# A nanobody against a DUF4864 domain-containing protein

A lone tyrosine sat at one edge of the site, on a loop just beyond a helix. The rest of this surface, on a DUF4864 domain-containing protein from an Actinomycetes bacterium, mixed hydrophobic helical patches with glutamates and a stretch of strands.

Target sequence: MAAALALIILTGCSQGGTFGELADGACTDSQGRLVEEHIGAQISAISREDWESAYSYASSGFREVVTLDQFILVIGTEYQMLITSEAIEFGSCTVDSETITQEVRVTNREIDFQLRYELTYVEQTLGVESALVALADPQVNI

Starting nanobody: DVQLVESGGGLVQPGGSLRLSCAASESDFSLYIMAWYRQGPGEQRELVAVIASSGKTIYADSVKGRFTISRDNAKNMVYLLMSNLRPEDTAVYYCNRFGRGPWGQGTQVTVSS

Here is the predicted structure of the unmutated complex.
Amino acid sequence: MAAALALIILTGCSQGGTFGELADGACTDSQGRLVEEHIGAQISAISREDWESAYSYASSGFREVVTLDQFILVIGTEYQMLITSEAIEFGSCTVDSETITQEVRVTNREIDFQLRYELTYVEQTLGVESALVALADPQVNI
Amino acid sequence: DVQLVESGGGLVQPGGSLRLSCAASESDFSLYIMAWYRQGPGEQRELVAVIASSGKTIYADSVKGRFTISRDNAKNMVYLLMSNLRPEDTAVYYCNRFGRGPWGQGTQVTVSS
Repeated sequence: MAAALALIILTGCSQGGTFGELADGACTDSQGRLVEEHIGAQISAISREDWESAYSYASSGFREVVTLDQFILVIGTEYQMLITSEAIEFGSCTVDSETITQEVRVTNREIDFQLRYELTYVEQTLGVESALVALADPQVNI
Repeated sequence: DVQLVESGGGLVQPGGSLRLSCAASESDFSLYIMAWYRQGPGEQRELVAVIASSGKTIYADSVKGRFTISRDNAKNMVYLLMSNLRPEDTAVYYCNRFGRGPWGQGTQVTVSS
């Protein structure tokens, strides 16, 4: 009887925390770490031009409407800062209904790009929905 | 919270033209990559055309040379000019950010002789 409870815990979680339920507001520490890990892995795959891996981090909804070839083409034209990224810093992480928003700062050749990632958590799986490149303004609080 | 309203669909003969419009209520519209999608009867929704914030455009192979996507950032509008329409272009057409939803009702385009 006790073994079944321990097995459920071990199969559902990484060591150090669980994703848990989505509640509006700031992400929990565990949610933040899992979101950062997910985005970081996708950007790492993009920087290595491992396109199948990078595509796999997108949500199932994204992959239903955007093919791998279209994904590669858009990343290559509009997200070159991800391909040649040198540093990544994570800002605030928030939940609004079913959408997780993570602020990300990407440094590429001494230029900082501010991105807003939107993710979903469906069937116990994180998925990247979009990454909006926001206007940089040195007077704006990020 | 993005509100998107597609319009301009209709019944057209093969070889005809239509211009679809998409009105967005997004304050940051000029920063978004925008796209048109379509879903034919019994088919999955597919990407048709993309227009980046820079104005650069990308098209699905099936529509290259026939469709033109454009945008008007001052009016928060995206357009799809469809020329030389074919029966296989029959679908509900959706406007959205590149990626996915939420989805509006779309606008029906029917190409029939």

The structures were computed, as was every verdict on whether a swap helped, hurt or left binding alone; nothing was measured. Numbering runs sequentially along each chain, without an antibody scheme. Each candidate was made from the running best and compared with it.

## CDR1 and the CDR3 loop

The first swap, I33V, shortened a CDR1 isoleucine that lay against the target's Glu78 and Tyr79. It was predicted to weaken binding. Valine kept both neighbours, and the binder's Ser53 gained a hydrogen bond to Glu78, so the contacts did not readily explain the loss.

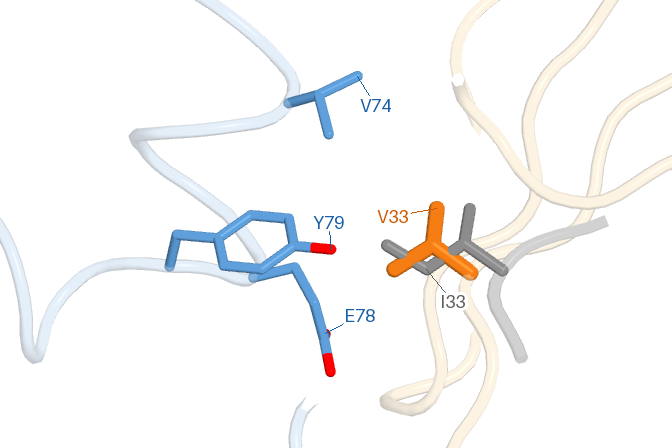
I33V beside target Val74, Glu78 and Tyr79, with the old side chain gray, the new one orange and target residues blue. Each close-up shows one of several predicted models, with close polar atoms joined by dashes; a bond that most other predictions lack is treated as absent in the text.

In CDR3, G99D replaced a glycine that only grazed the target's Phe62, Val65, Val66 and Glu129. Predicted binding fell sharply. No reliable pose emerged; a carboxylate was probably unwelcome between hydrophobic side chains and a glutamate.

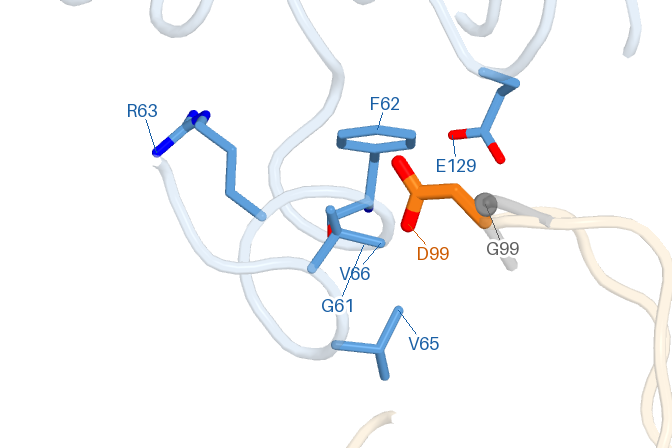
G99D laid onto the earlier design's pose, near target Phe62, Val65, Val66 and Glu129.

L31I altered the CDR1 leucine resting on the target's Ala134. This candidate was predicted to bind much more weakly. Isoleucine met Leu132 instead, while the binder's Arg100 lost its packing against Gly61 and Glu129 and formed a salt bridge with Glu118. Branching nearer the backbone may have shifted how the loops sat.

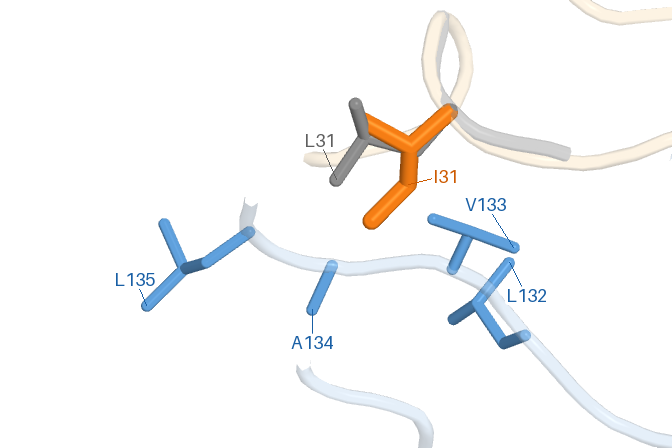
L31I with target Leu132, Val133, Ala134 and Leu135.

I33D put an acid in place of the isoleucine touching the target's Glu78 and Tyr79. The swap was predicted to strengthen binding, and it entered the running best. Asp33 hydrogen-bonded to Tyr79; elsewhere, the binder's Ile58 reached Thr77 and its Arg100 stopped packing against Glu129. Aspartate can accept a hydrogen bond where neither isoleucine nor valine can, which perhaps outweighed having Glu78 nearby.

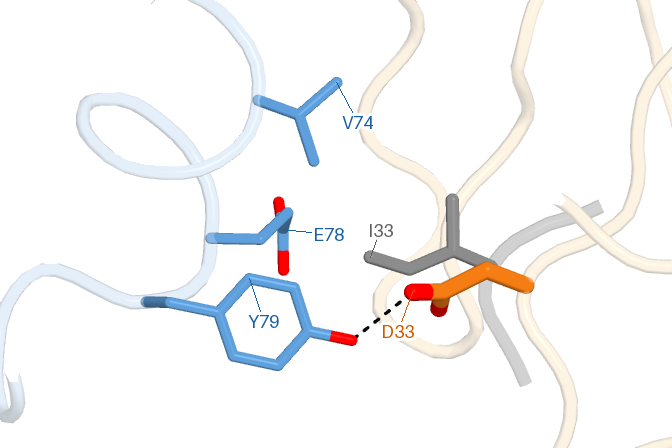
I33D beside target Val74, Glu78 and Tyr79.

## The helical face and Glu129

I58G removed the CDR2 side chain covering the target's Leu73, Val74 and Thr77. A large loss of binding was predicted. The complex could not be placed with confidence, plausibly because glycine left this largely hydrophobic patch bare and loosened the binder's backbone.

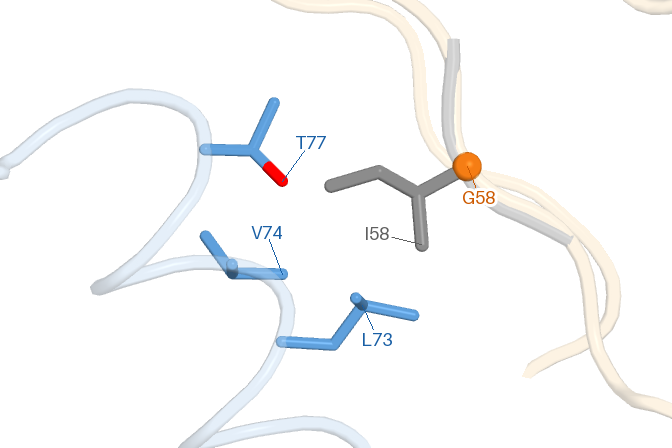
I58G laid onto the earlier design's pose, opposite target Leu73, Val74 and Thr77.

G99H and R100G came together in CDR3. Gly99 had brushed the target's Phe62, Val65 and Glu129, and Arg100 by then scarcely reached Glu129. The pair strengthened predicted binding and was carried forward. His99 lay against Glu129, and the Gly100 backbone hydrogen-bonded to it. Histidine may suit this acidic neighbour better than aspartate did, and glycine may have let the loop approach, but neither swap could be credited alone.

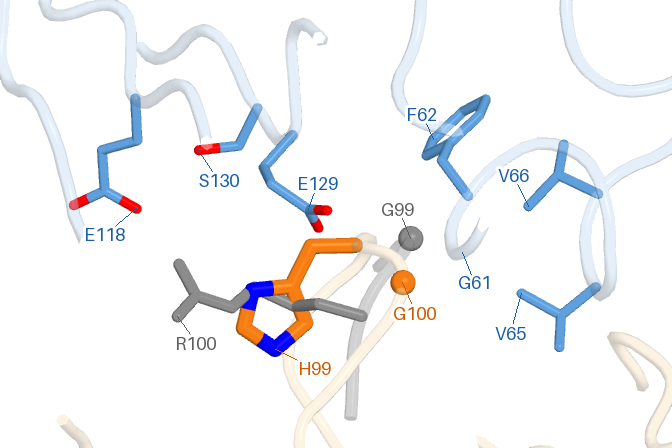
G99H and R100G near target Phe62, Glu118, Glu129 and Ser130.

S54E exchanged a CDR2 serine that was hydrogen-bonded to the target's Glu78. It was predicted to weaken binding severely. No dependable pose was found, as might be expected when a small hydrogen-bond donor gives way to a longer side chain with the same charge as its partner.

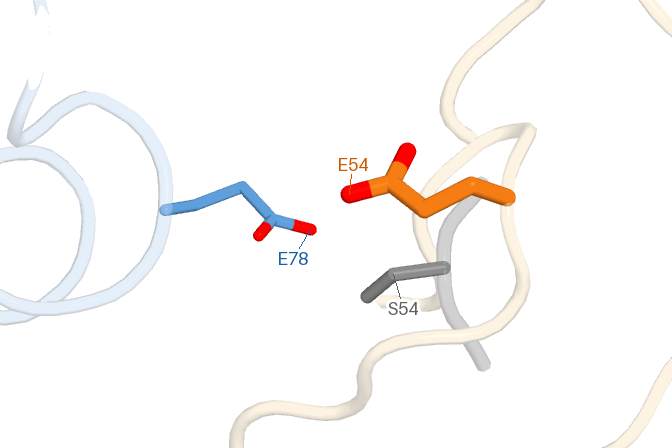
S54E beside target Glu78.

## The base of CDR3

R97G stripped away an arginine that formed a salt bridge with the target's Glu118 and a hydrogen bond with Ser130. Modelled binding was far weaker. The placement became uncertain, suggesting that the arginine had anchored CDR3 to the strands.

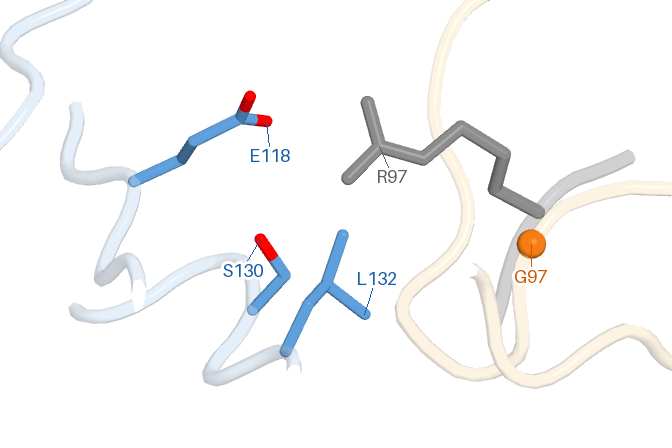
R97G opposite target Glu118, Ser130 and Leu132.

Next door, F98V shrank the phenylalanine nestled against the target's Phe62, Val66 and Val74. Here the prediction was a steep drop in binding. With no trustworthy pose to inspect, the simplest inference was that valine was too short for this hydrophobic patch.

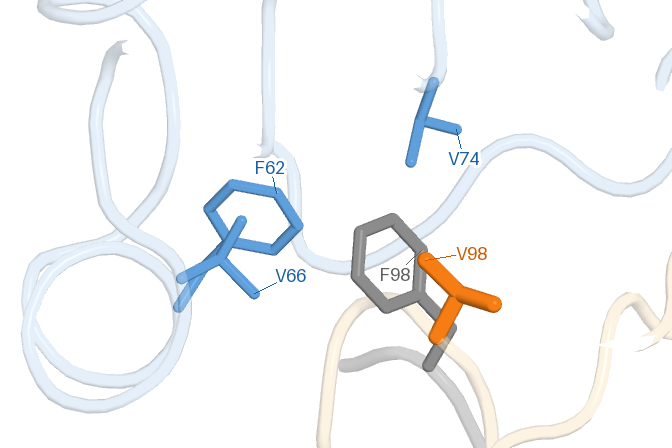
F98V among target Phe62, Val66 and Val74.

F98L substituted leucine for the same ring, with its contacts to Phe62, Val66 and Val74. Predicted binding was essentially unchanged, and the running best kept phenylalanine. Leucine retained only the Val74 contact. Being longer than valine, it may have supplied enough hydrophobic bulk, so an aromatic ring did not appear essential.

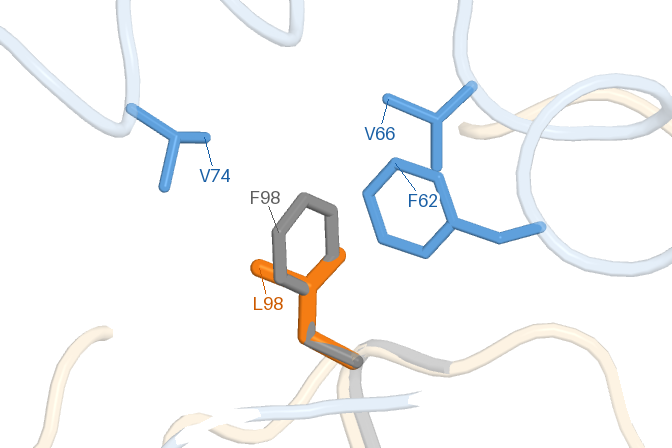
F98L among target Phe62, Val66 and Val74.

R97V set a hydrophobic side chain where arginine had engaged the target's Glu118 and Ser130. It was predicted to weaken binding greatly. Val97 made no persistent target contact, and the binder's Lys56 and Ile58 both lost touch with Thr77. Since valine did not help where glycine had failed, arginine's charge and reach were probably what mattered.

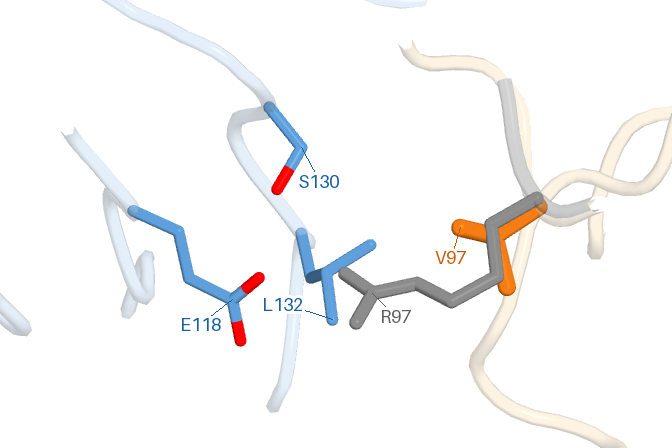
R97V opposite target Glu118, Ser130 and Leu132.

A52E and R97H changed both the CDR2 alanine against the target's Glu78 and the arginine bound to Glu118 and Ser130. Together they cut predicted binding heavily. The pose was unresolved, and either swap could have been responsible: glutamate would face another acid, while histidine is shorter than arginine and usually uncharged.

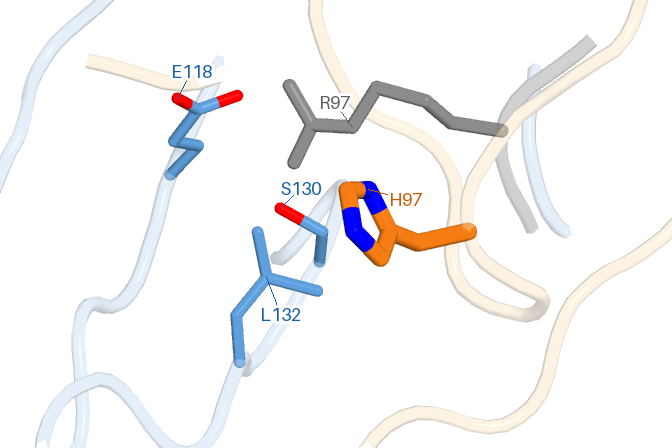
R97H, one swap of the pair, opposite target Glu118, Ser130 and Leu132.

## Around Glu78 and the hydrophobic patch

K56S shortened a CDR2 lysine that leaned on the target's Thr77. Binding was predicted to strengthen, making this the new running best. Ser56 hydrogen-bonded to Glu78. Although a positive charge was given up near an acid, a short, well-placed hydroxyl was apparently worth more than a flexible lysine that had made no salt bridge.

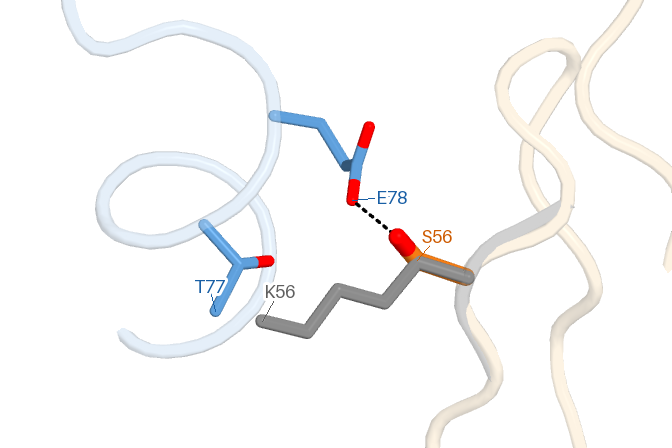
K56S beside target Thr77 and Glu78.

S54V and F98L replaced the serine bonded to the target's Glu78 and the ring against Phe62, Val66 and Val74. The candidate was predicted to bind far less well. It had no convincing pose. F98L alone had been tolerated in an earlier design, so suspicion fell on valine's lack of a hydroxyl, though S54V was never tested separately.

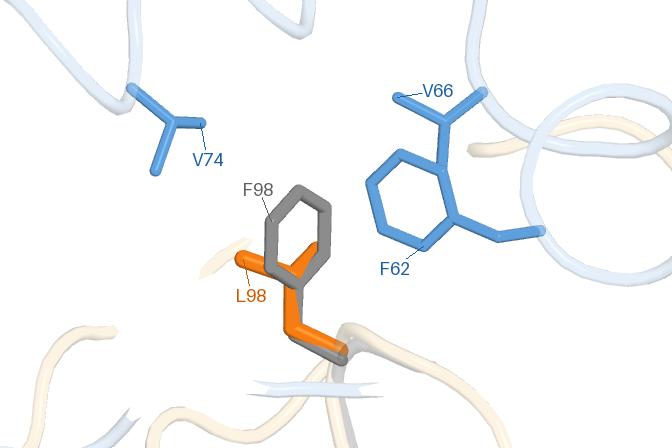
F98L, from the pair with S54V, laid onto the earlier design's pose near target Phe62, Val66 and Val74.

F98L and H99L placed adjacent leucines where phenylalanine had met the target's Phe62, Val66 and Val74 and histidine had met Glu129. A marked weakening of binding was predicted. Again the arrangement was uncertain. Leucine at 99 would offer the glutamate no polar partner, but the loss might also have required both swaps.

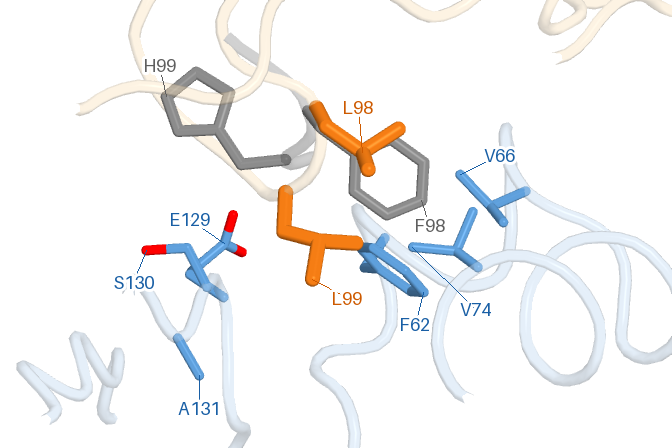
F98L and H99L laid onto the earlier design's pose, near target Phe62, Val66, Val74 and Glu129.

D33F and S54E replaced the aspartate hydrogen-bonded to the target's Tyr79 and the serine hydrogen-bonded to Glu78. Computed binding weakened drastically. No pose was well supported. S54E had already caused a large predicted loss by itself, so little could be concluded about phenylalanine at 33.

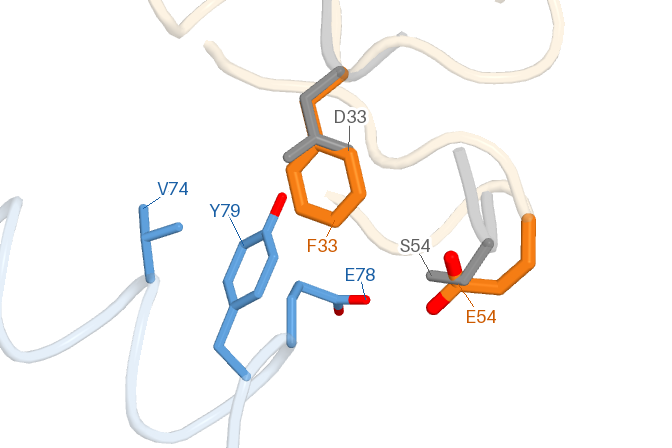
D33F and S54E laid onto the earlier design's pose, near target Val74, Glu78 and Tyr79.

## The whole interface

The best design overall carried I33D, K56S, G99H and R100G. It was predicted to bind much more strongly than the starting nanobody, with a confidently modelled interface.

Final nanobody: DVQLVESGGGLVQPGGSLRLSCAASESDFSLYDMAWYRQGPGEQRELVAVIASSGSTIYADSVKGRFTISRDNAKNMVYLLMSNLRPEDTAVYYCNRFHGGPWGQGTQVTVSS

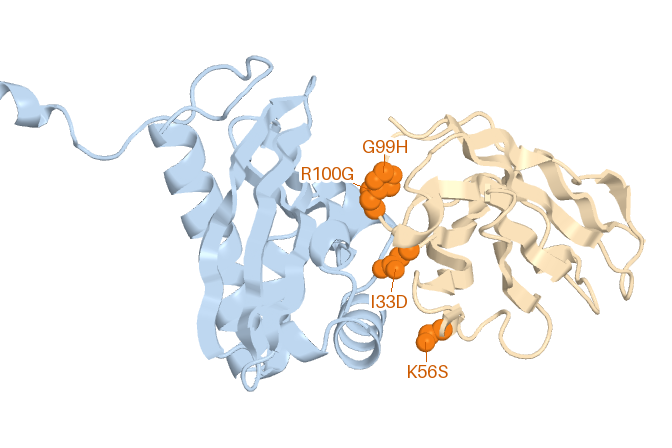
The final complex, with the target pale blue, the binder pale orange and side chains that differ from the start as orange spheres.

The predictions favored a hydrophobic centre with specific polar contacts around it. The binder's Ile58 covered the target's Leu73 and Val74, and its Phe98 covered Phe62, Val66 and Val74. Both positions seemed to need hydrophobic bulk, with leucine an acceptable alternative at 98 as a single swap. Framework Tyr37, Arg45, Leu47 and Trp103 gathered around the target's Val65, and the binder's Asp28 paired with Arg116, although none of these was varied.

At the helical edge, the models preferred small polar side chains: aspartate at 33 for the target's Tyr79, and serines at 54 and 56 for Glu78. On the strands they favored arginine at 97 for Glu118 and Ser130, histidine and glycine together at 99 and 100 for Glu129, and leucine over isoleucine at 31. The predictions argued against acids at 54 or 99, valine at 33 or 98, glycine at 58, and giving up Arg97.